# Side-chain changes in a nanobody against a bacterial RNA-binding protein

The target was an RNA-binding protein from Pseudomonadota, and the sequence used may represent one domain of it.

Target sequence: MATRTLALKGEYFDAIKAGTKPEEFRLLTPYWRKRLEGRSYERIELTKGYPARGDQTRRLSPPWRGYRVTTITHPHFGSEPVLVFAINVNL

The binding site combined a largely nonpolar surface of strands and loops with the charged side chains in and beside a helix. The binder was a nanobody (VHH) of 116 residues.

Starting nanobody sequence: QLQLVESGGGLVQAGGSLRLSCTASGSVTAMGWFRQGPGKEREFVAVIFWTDGITYYVDSVKGRFTISRDNAKNTLYLQMNSLKSEDTAVYYCAASTPTNDARLYWGKGTRVTVSS

Predicted structure:
């Protein structure tokens, strides 16, 4: 059973848990291409930061529903659009 | 600095076709097309990864647009078929480089106008 783990900022984790954030973004880089393209995951594990092993209160494990490619703008990346994987993280 | 030179824009009637080209002055890891329509933000259209040829498209152009590359000429193409008025935009070539794959370099753009 293959699972992809993503570590998230607390506010993004909490928004996903609340159902208000349907997609999680990762830069379209060689690192993420290797981990996402052509992969057959069953679930995606989302963590609030880097929890201790066994801390289930800071983990969510929705089904893997794939991704789309899009652009976003975000203050962290400056004012220019950046290419991202938009990973479906609906619970 | 990577230089990107687009060509192939123009005026075309709805249902018609155009082919855009973009030549890069140096090594790239990926190249793609973005567009900006009147009063809209720049949006992603398509990207192709240089070494393995993997492609991604925005849903609104799938089946109508084809992105491709010619590695020998260091040239990116966009074949646009079945054009619609909503495809009217300035089309920008964009590329990433091996030394900084997070940064996109941009061409000056080429205008595509689709008339009814």
């Amino acid at each position: 059973m293959a699972t992809r783990t993503l570590a998230l900022k607390g506010e993004y984790f909490d928004a996903i848990k609340a159902g208000t954030k349907p997609e999680e973004f990762r830069l379209l880089t060689p690192y993420w291409r290797k981990r996402l393209e052509g992969r057959s995951y069953e679930r995606i594990e989302l963590t609030k930061g880097y929890p201790a092993r066994g801390d289930q209160t800071r983990r969510l494990s929705p089904p893997w529903r794939g991704y789309r490619v899009t652009t976003i703008t975000h203050p962290h990346f400056g004012s220019e659009p950046v290419l991202v994987f938009a990973i479906n993280v609906n619970l | 600095q990577l230089q990107l030179v687009e060509s192939g824009g123009g005026l075309v009637q709805a249902g018609g076709s155009l082919r855009l080209s973009c030549t890069a002055s140096g090594s790239v890891t990926a190249m793609g097309w973005f567009r900006q329509g009147p009063g809209k933000e720049r949006e992603f259209v398509a990207v192709i990864f240089w070494t393995d040829g993997i492609t991604y498209y925005v849903d609104s152009v799938k089946g109508r647009f084809t992105i491709s590359r010619d590695n020998a000429k260091n040239t990116l193409y966009l074949q646009m078929n079945s054009l619609k008025s909503e495809d009217t935009a300035v089309y920008y070539c964009a590329a990433s480089t091996p030394t900084n794959d997070a940064r996109l370099y941009w061409g000056k753009g080429t205008r595509v106008t689709v008339s009814s």

Every structure and outcome described here was computed, and none was measured. Residues are numbered sequentially along each chain, without an antibody numbering scheme.

In the starting model, binder Phe34 lay against target Thr71 and Leu83, binder Phe44 against target Val69 and Leu83, and binder Trp106 against target Pro81. Binder Phe49 rested on target Leu28 and Arg33. Binder Asp52 formed a salt bridge with that arginine but also sat near the like charge of target Glu37. Binder Tyr56 touched target Glu37, Tyr67 and Val69 and hydrogen-bonded to the first two.

## The binder loops and target Pro30

The first design changed binder Thr29 to Tyr and Asp101 to Tyr. The threonine had made no consistent contact, and the aspartate had only grazed target Pro30. The result was a predicted gain, and both changes were carried forward. Both tyrosines lay against Pro30, binder Phe44 reached target Thr70, and binder Asp52 was no longer close to target Glu37. Aromatic rings stack well on proline, which probably helped, although neither change could be credited separately.

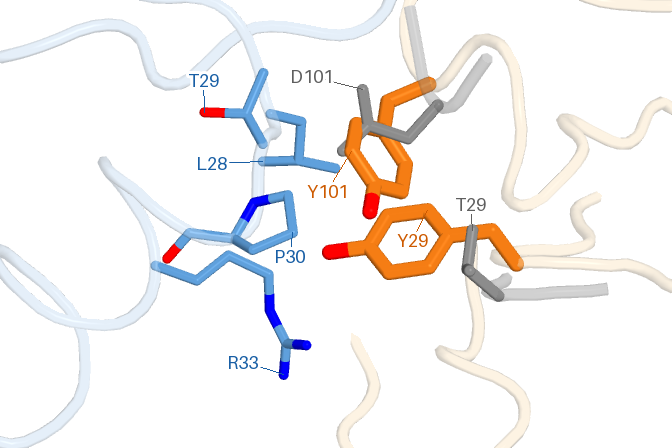
Binder Asp101 to Tyr and Thr29 to Tyr, with old side chains in gray, new ones in orange, and target Leu28, Thr29, Pro30 and Arg33 in blue. Here and below, any dashes link polar atoms that lie close in one sampled model; the text follows the consensus of the predictions, so the two can differ.

The next change was binder Thr51 to Ser, at a position with no regular partner on the target. This design was expected to be a stronger binder and became the best so far. The serine also stayed clear of the target, but binder Tyr29 gained a hydrogen bond to the backbone of target Leu28. Removing a methyl group may have let the loops settle differently, though the contacts did not show how.

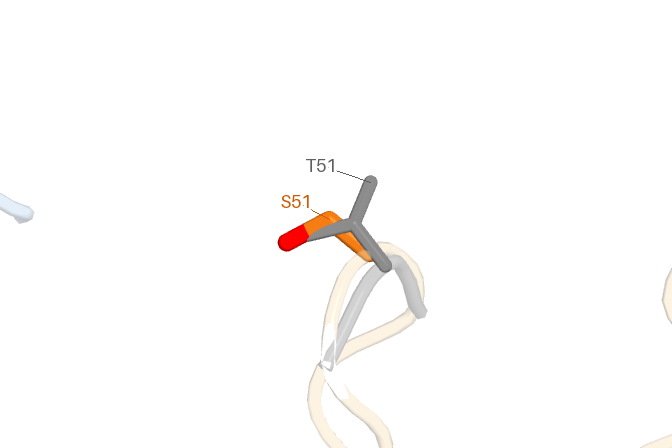
Binder Thr51 to Ser, with no target residue near enough to be drawn.

## The surface around target Leu28 and Arg33

Binder Phe49 to Tyr was combined with Tyr101 to Leu. Phe49 had covered target Leu28 and Arg33, and Tyr101 had covered target Thr29 and Pro30. The pair was expected to reduce affinity and was not kept. Both new residues retained those partners, and Tyr49 added hydrogen bonds to target Arg33 and Glu37, but binder Tyr29 lost its backbone hydrogen bond. The new bonds may not have repaid the cost of removing water from polar groups, or leucine may have fitted the proline less well than a flat ring.

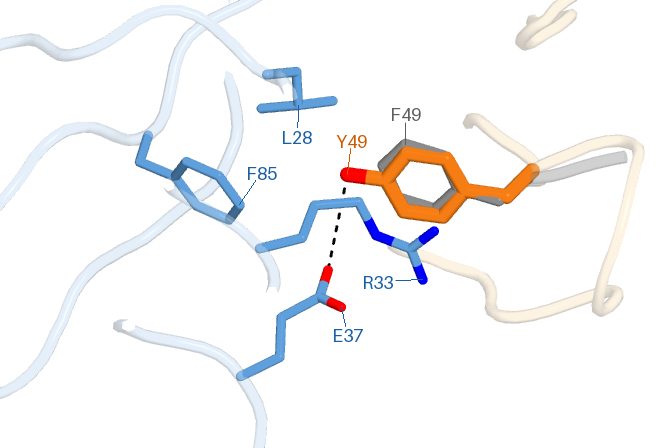
Binder Phe49 to Tyr, beside target Leu28, Arg33, Glu37 and Phe85.

Another design changed binder Phe49 to Ile and Thr99 to Glu, replacing the ring on target Leu28 and Arg33 and a threonine with no lasting contact. Predicted affinity was about the same, so neither change was adopted. Ile49 touched both of the ring's partners, while Glu99 found none. Binder Tyr29 lost its hydrogen bond but gained contact with target Thr29. An aromatic ring therefore seemed dispensable at position 49, at least in this combination.

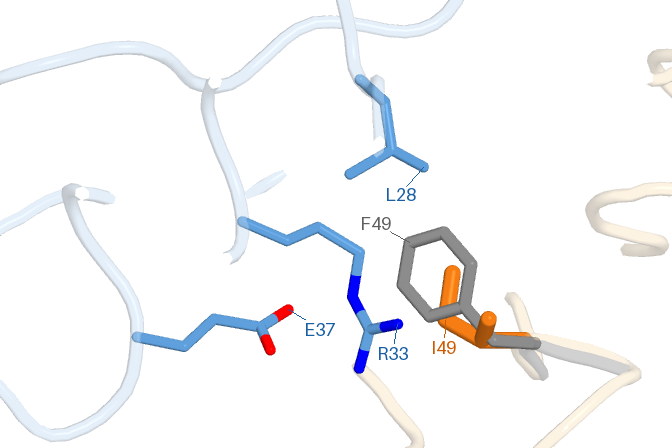
Binder Phe49 to Ile, beside target Leu28, Arg33 and Glu37.

Binder Phe49 to Tyr was then paired with Asp52 to Trp. Both old residues had engaged target Arg33, one by packing and the other through a salt bridge. A large predicted loss followed, and the design was set aside. The nanobody could not be placed reliably on the target, so no new contacts could be described. Exchanging the arginine's charge partner for a bulky neutral ring was a plausible cause, though Tyr49 may have contributed.

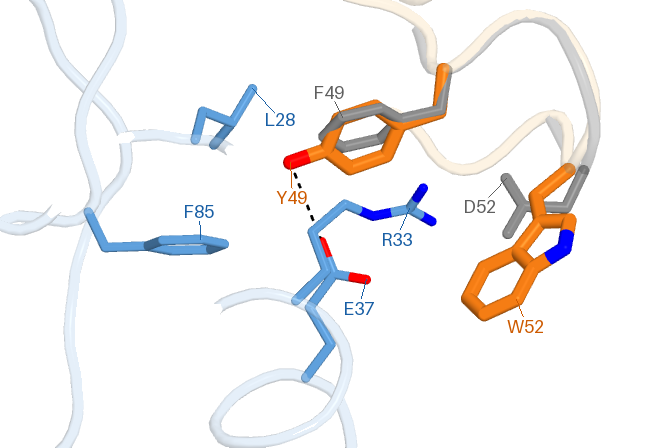
Binder Phe49 to Tyr and Asp52 to Trp, with target Leu28, Arg33, Glu37 and Phe85.

The next design changed binder Tyr29 to Ile and Phe49 to Leu. The tyrosine had bonded to the backbone of target Leu28 and rested on Pro30, while the phenylalanine had met target Leu28 and Arg33. This was expected to be a much weaker binder and was dropped. Leu49 kept both partners, but Ile29 only brushed Leu28. Binder Phe34 and Phe44 left target Leu83, and target Glu37 lost its packing with binder Tyr56 and again lay near binder Asp52. Removing two rings together may have shifted the whole interface.

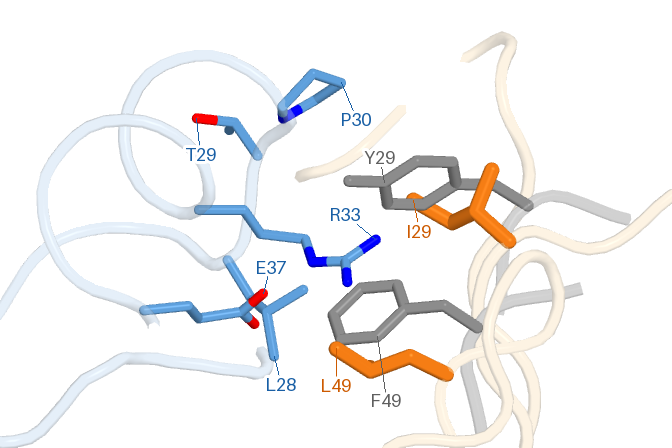
Binder Phe49 to Leu and Tyr29 to Ile, with target Leu28, Thr29, Pro30, Arg33 and Glu37.

Binder Asp52 to Ala came with Tyr56 to Trp. The aspartate had paired with target Arg33, and the tyrosine had touched target Val69 and hydrogen-bonded to Glu37 and Tyr67. The changes were expected to reduce affinity greatly and were not kept. No dependable model of the complex emerged. Alanine cannot form a salt bridge, and tryptophan lacks tyrosine's hydroxyl, so either could have been responsible.

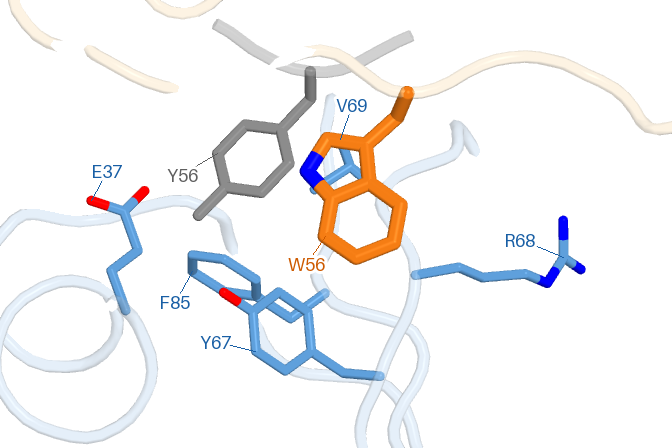
Binder Tyr56 to Trp, among target Glu37, Tyr67, Arg68, Val69 and Phe85.

Changing only binder Asp52 to Ser isolated the residue that bridged to target Arg33. The predicted loss was large, and the aspartate stayed. The nanobody's position on the target was again uncertain. Since serine is small and polar but neutral, the missing negative charge was the likeliest explanation.

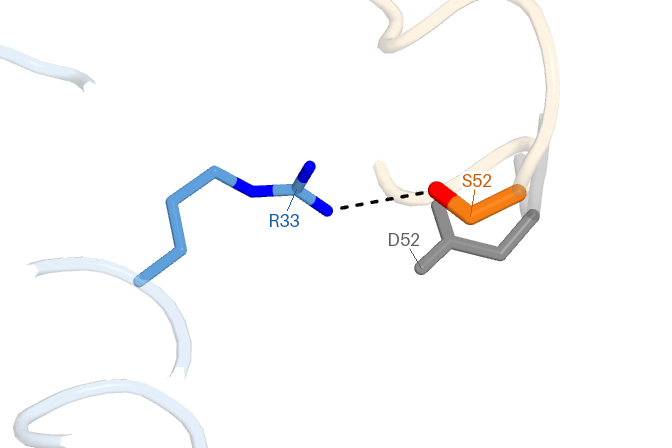
Binder Asp52 to Ser, beside target Arg33.

Binder Asp52 to Ser was also tried with Ile54 to Thr, altering both the salt bridge and a residue that skimmed target Arg33 and Glu37. This design was expected to be a far weaker binder than the best so far and was discarded. Binder Ser52 and Tyr29 hydrogen-bonded to Arg33, while Thr54 remained marginal. Tyr29 gave up its bond to target Leu28, and binder Phe34 lost target Leu83. Neutral hydrogen bonds apparently could not replace the charge pair.

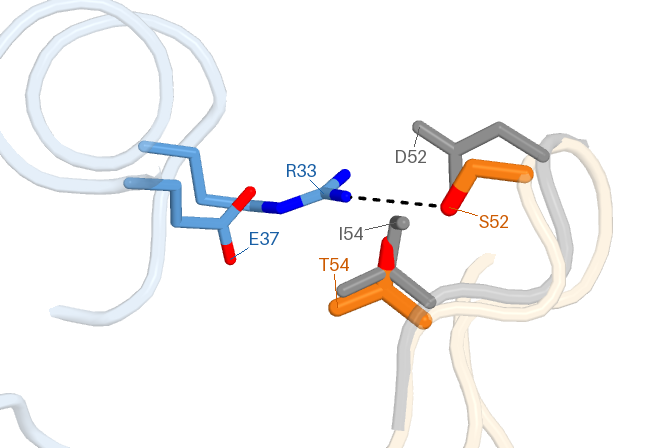
Binder Asp52 to Ser and Ile54 to Thr, beside target Arg33 and Glu37.

Binder Phe49 to Asp placed a carboxylate where the ring had lain on target Leu28 and Arg33. It gave a large predicted loss and was not adopted. Asp49 touched Arg33 and formed a salt bridge with it, but no longer reached Leu28. Binder Tyr29 lost its backbone bond, and binder Phe34 parted from target Leu83. This position probably needed to cover nonpolar surface, and an added charge pair did not compensate.

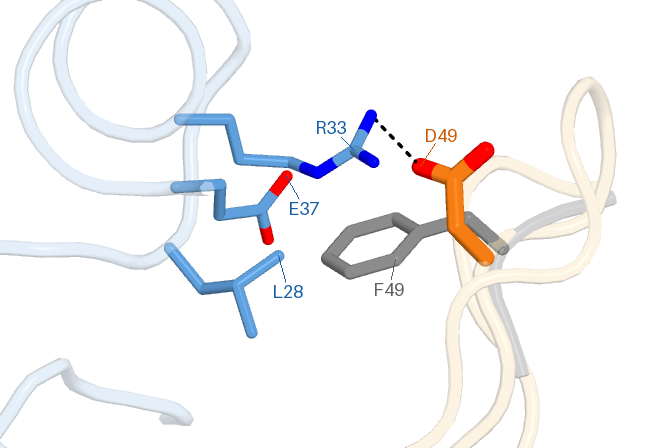
Binder Phe49 to Asp, beside target Leu28, Arg33 and Glu37.

## Target Glu37 and the neighboring strands

Binder Ile54 to Leu reshaped a side chain that had scarcely reached target Arg33 and Glu37. Predicted affinity was essentially unchanged, and the best design so far kept isoleucine. Leu54 made fuller contact with Glu37, but a hydrocarbon resting against a charged residue probably offered little.

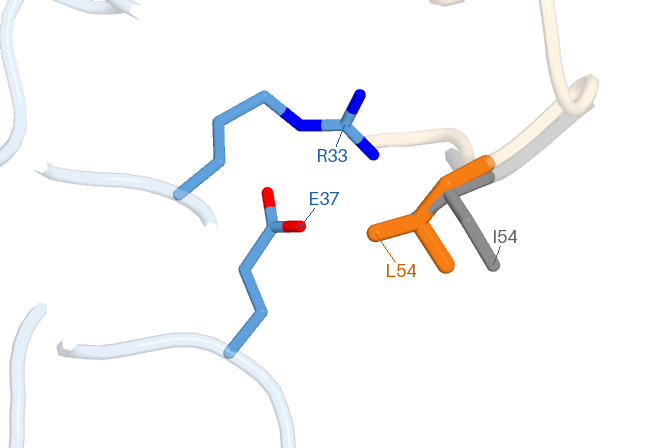
Binder Ile54 to Leu, beside target Arg33 and Glu37.

Binder Tyr56 to Phe removed the hydroxyl that had bonded to target Glu37 and Tyr67. The change was expected to reduce affinity and was left behind. The ring still lay against target Glu37, Tyr67 and Val69, but the hydrogen bonds were gone. With the packing preserved, this comparison suggested that the hydroxyl made a contribution of its own.

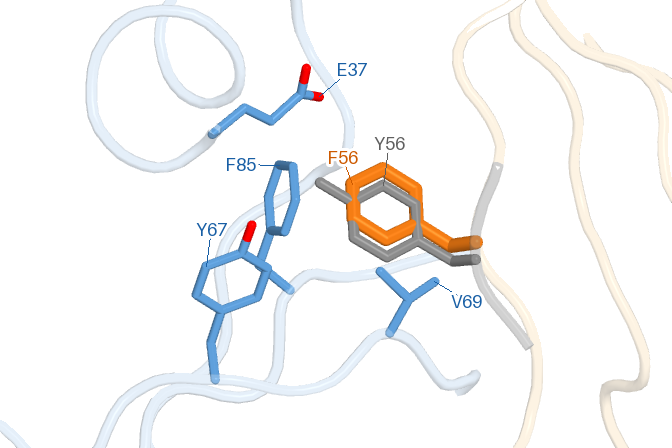
Binder Tyr56 to Phe, among target Glu37, Tyr67, Val69 and Phe85.

The following design joined binder Asp52 to Ser with Ala102 to Val. The aspartate had bridged to target Arg33, and the alanine had touched target Leu27. The outcome was a large predicted loss, and neither change was kept. Val102 added target Val82, binder Ile54 met target Glu37, and binder Ser52 and Tyr29 hydrogen-bonded to Arg33. Tyr29 lost its backbone bond, and binder Tyr101 lost target Thr29. As in the other Ser52 designs, the absent salt bridge probably dominated.

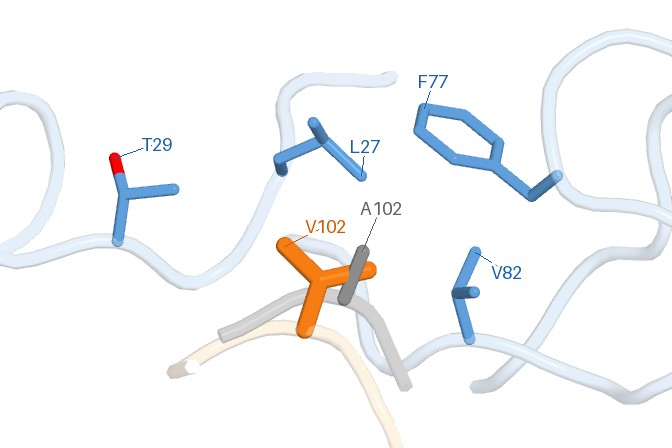
Binder Ala102 to Val, near target Leu27, Thr29, Phe77 and Val82.

Binder Tyr56 to Arg put a positive charge in place of the ring that had contacted target Glu37, Tyr67 and Val69. This design was expected to be a much weaker binder and was set aside. The model gave no trustworthy binding orientation. Although arginine could in principle pair with Glu37, its flexible chain probably fitted Tyr67 and Val69 less well than the ring had.

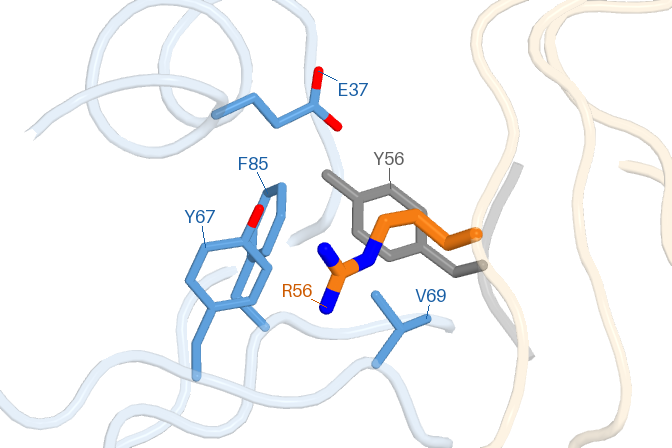
Binder Tyr56 to Arg, among target Glu37, Tyr67, Val69 and Phe85.

Next came binder Ile54 to Val with Ser96 to Leu. The isoleucine had lightly touched target Arg33 and Glu37, and the serine had lacked a steady partner. Together the changes were expected to enhance affinity, and both entered the best design so far. Val54 remained at the fringe of the same residues, while Leu96 just reached target Leu83. Extra nonpolar surface near that leucine may have helped, but such faint contacts neither explained the gain nor showed which change produced it.

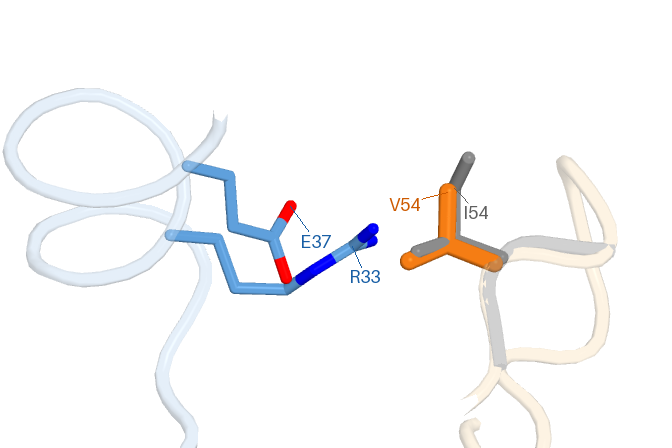
Binder Ile54 to Val, beside target Arg33 and Glu37.

## The patch from target Pro30 to Leu83

Binder Tyr29 to Lys replaced a residue that now rested on target Leu28 and Pro30 and bonded to the Leu28 backbone. There was a predicted loss, so tyrosine was retained. Lys29 made no persistent contact, although binder Leu96 settled against target Leu83 and binder Tyr101 reached Leu28. Those additions apparently did not make up for the ring and its hydrogen bond.

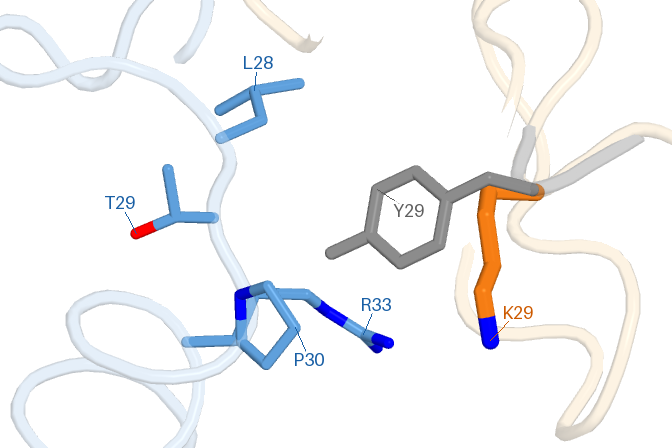
Binder Tyr29 to Lys, near target Leu28, Thr29, Pro30 and Arg33.

Binder Val54 to Thr was combined with Ala102 to Val. Val54 had grazed target Arg33 and Glu37, and Ala102 had sat against target Leu27 and Phe77. Affinity was predicted to stay about level, and the changes were not carried forward. Thr54 hydrogen-bonded to Arg33, and Val102 kept its partners while adding target Val82. Both positions seemed tolerant, which supported Ser52 as the cause of the earlier losses involving these residues.

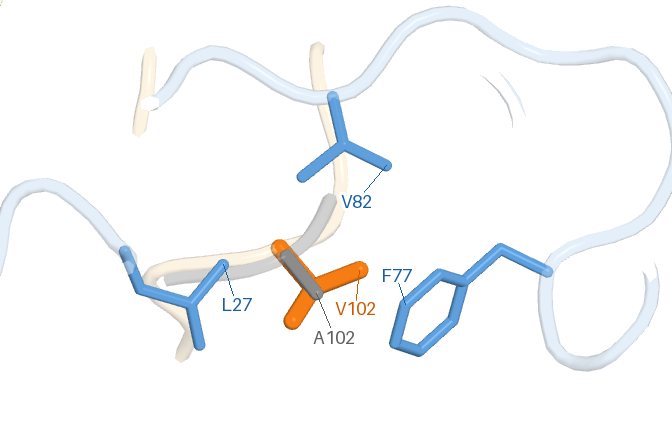
Binder Ala102 to Val, near target Leu27, Phe77 and Val82.

A further design changed binder Tyr29 to Ile and Leu104 to Met. The tyrosine had engaged target Leu28 and Pro30, and the leucine had lain on target Leu83. The pair was expected to reduce affinity and was not adopted. Met104 preserved the Leu83 contact, whereas Ile29 had no stable contact. Loss of the tyrosine was the likelier cause, in keeping with the lysine result, though methionine was not tested alone.

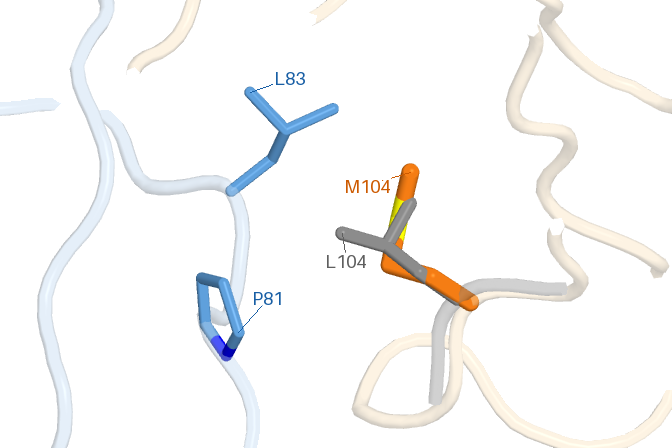
Binder Leu104 to Met, beside target Pro81 and Leu83.

## The interface as a whole

The best design overall carried binder Thr29 to Tyr, Thr51 to Ser, Ile54 to Val, Ser96 to Leu and Asp101 to Tyr. It was expected to be a much stronger binder than the starting nanobody, and its interface was modelled with confidence.

Its sequence: QLQLVESGGGLVQAGGSLRLSCTASGSVYAMGWFRQGPGKEREFVAVIFWSDGVTYYVDSVKGRFTISRDNAKNTLYLQMNSLKSEDTAVYYCAALTPTNYARLYWGKGTRVTVSS

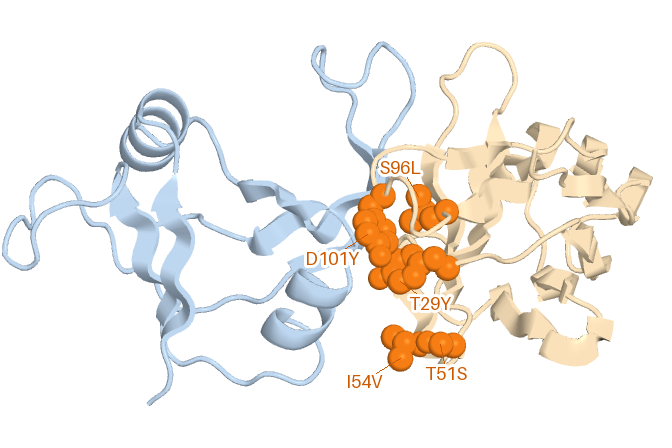
The whole final complex, with the target in pale blue, the binder in pale orange, and side chains that differ from the start as orange spheres.

On the charged side of the site, the predictions favored aspartate at binder position 52, paired with target Arg33, and tyrosine at 56, whose ring met target Tyr67, Val69 and Phe85 and whose hydroxyl bonded to Glu37 and Tyr67. They also favored binder tyrosines at 29 and 101 around target Pro30, the former bonding to the Leu28 backbone. Binder position 49 suited a nonpolar side chain over target Leu28 and Arg33: phenylalanine served, as did isoleucine in one combination, while leucine appeared only in a pair that fared poorly.

Binder Phe34, Phe44 and Leu104 surrounded target Leu83, binder Trp106 covered target Pro81, and binder Ala102 met target Leu27 and Phe77, although the three aromatic residues were never varied. The predictions also preferred binder Ser51, and Val54 together with Leu96, despite their having little or no direct contact.

The changes to avoid, by these predictions, were removing the charge at binder position 52, introducing one at 49, and replacing the tyrosine at 29 or 56. Extra contacts at 54 and 102 brought no evident benefit, and new hydrogen bonds to target Arg33 did not substitute for its salt bridge with binder Asp52.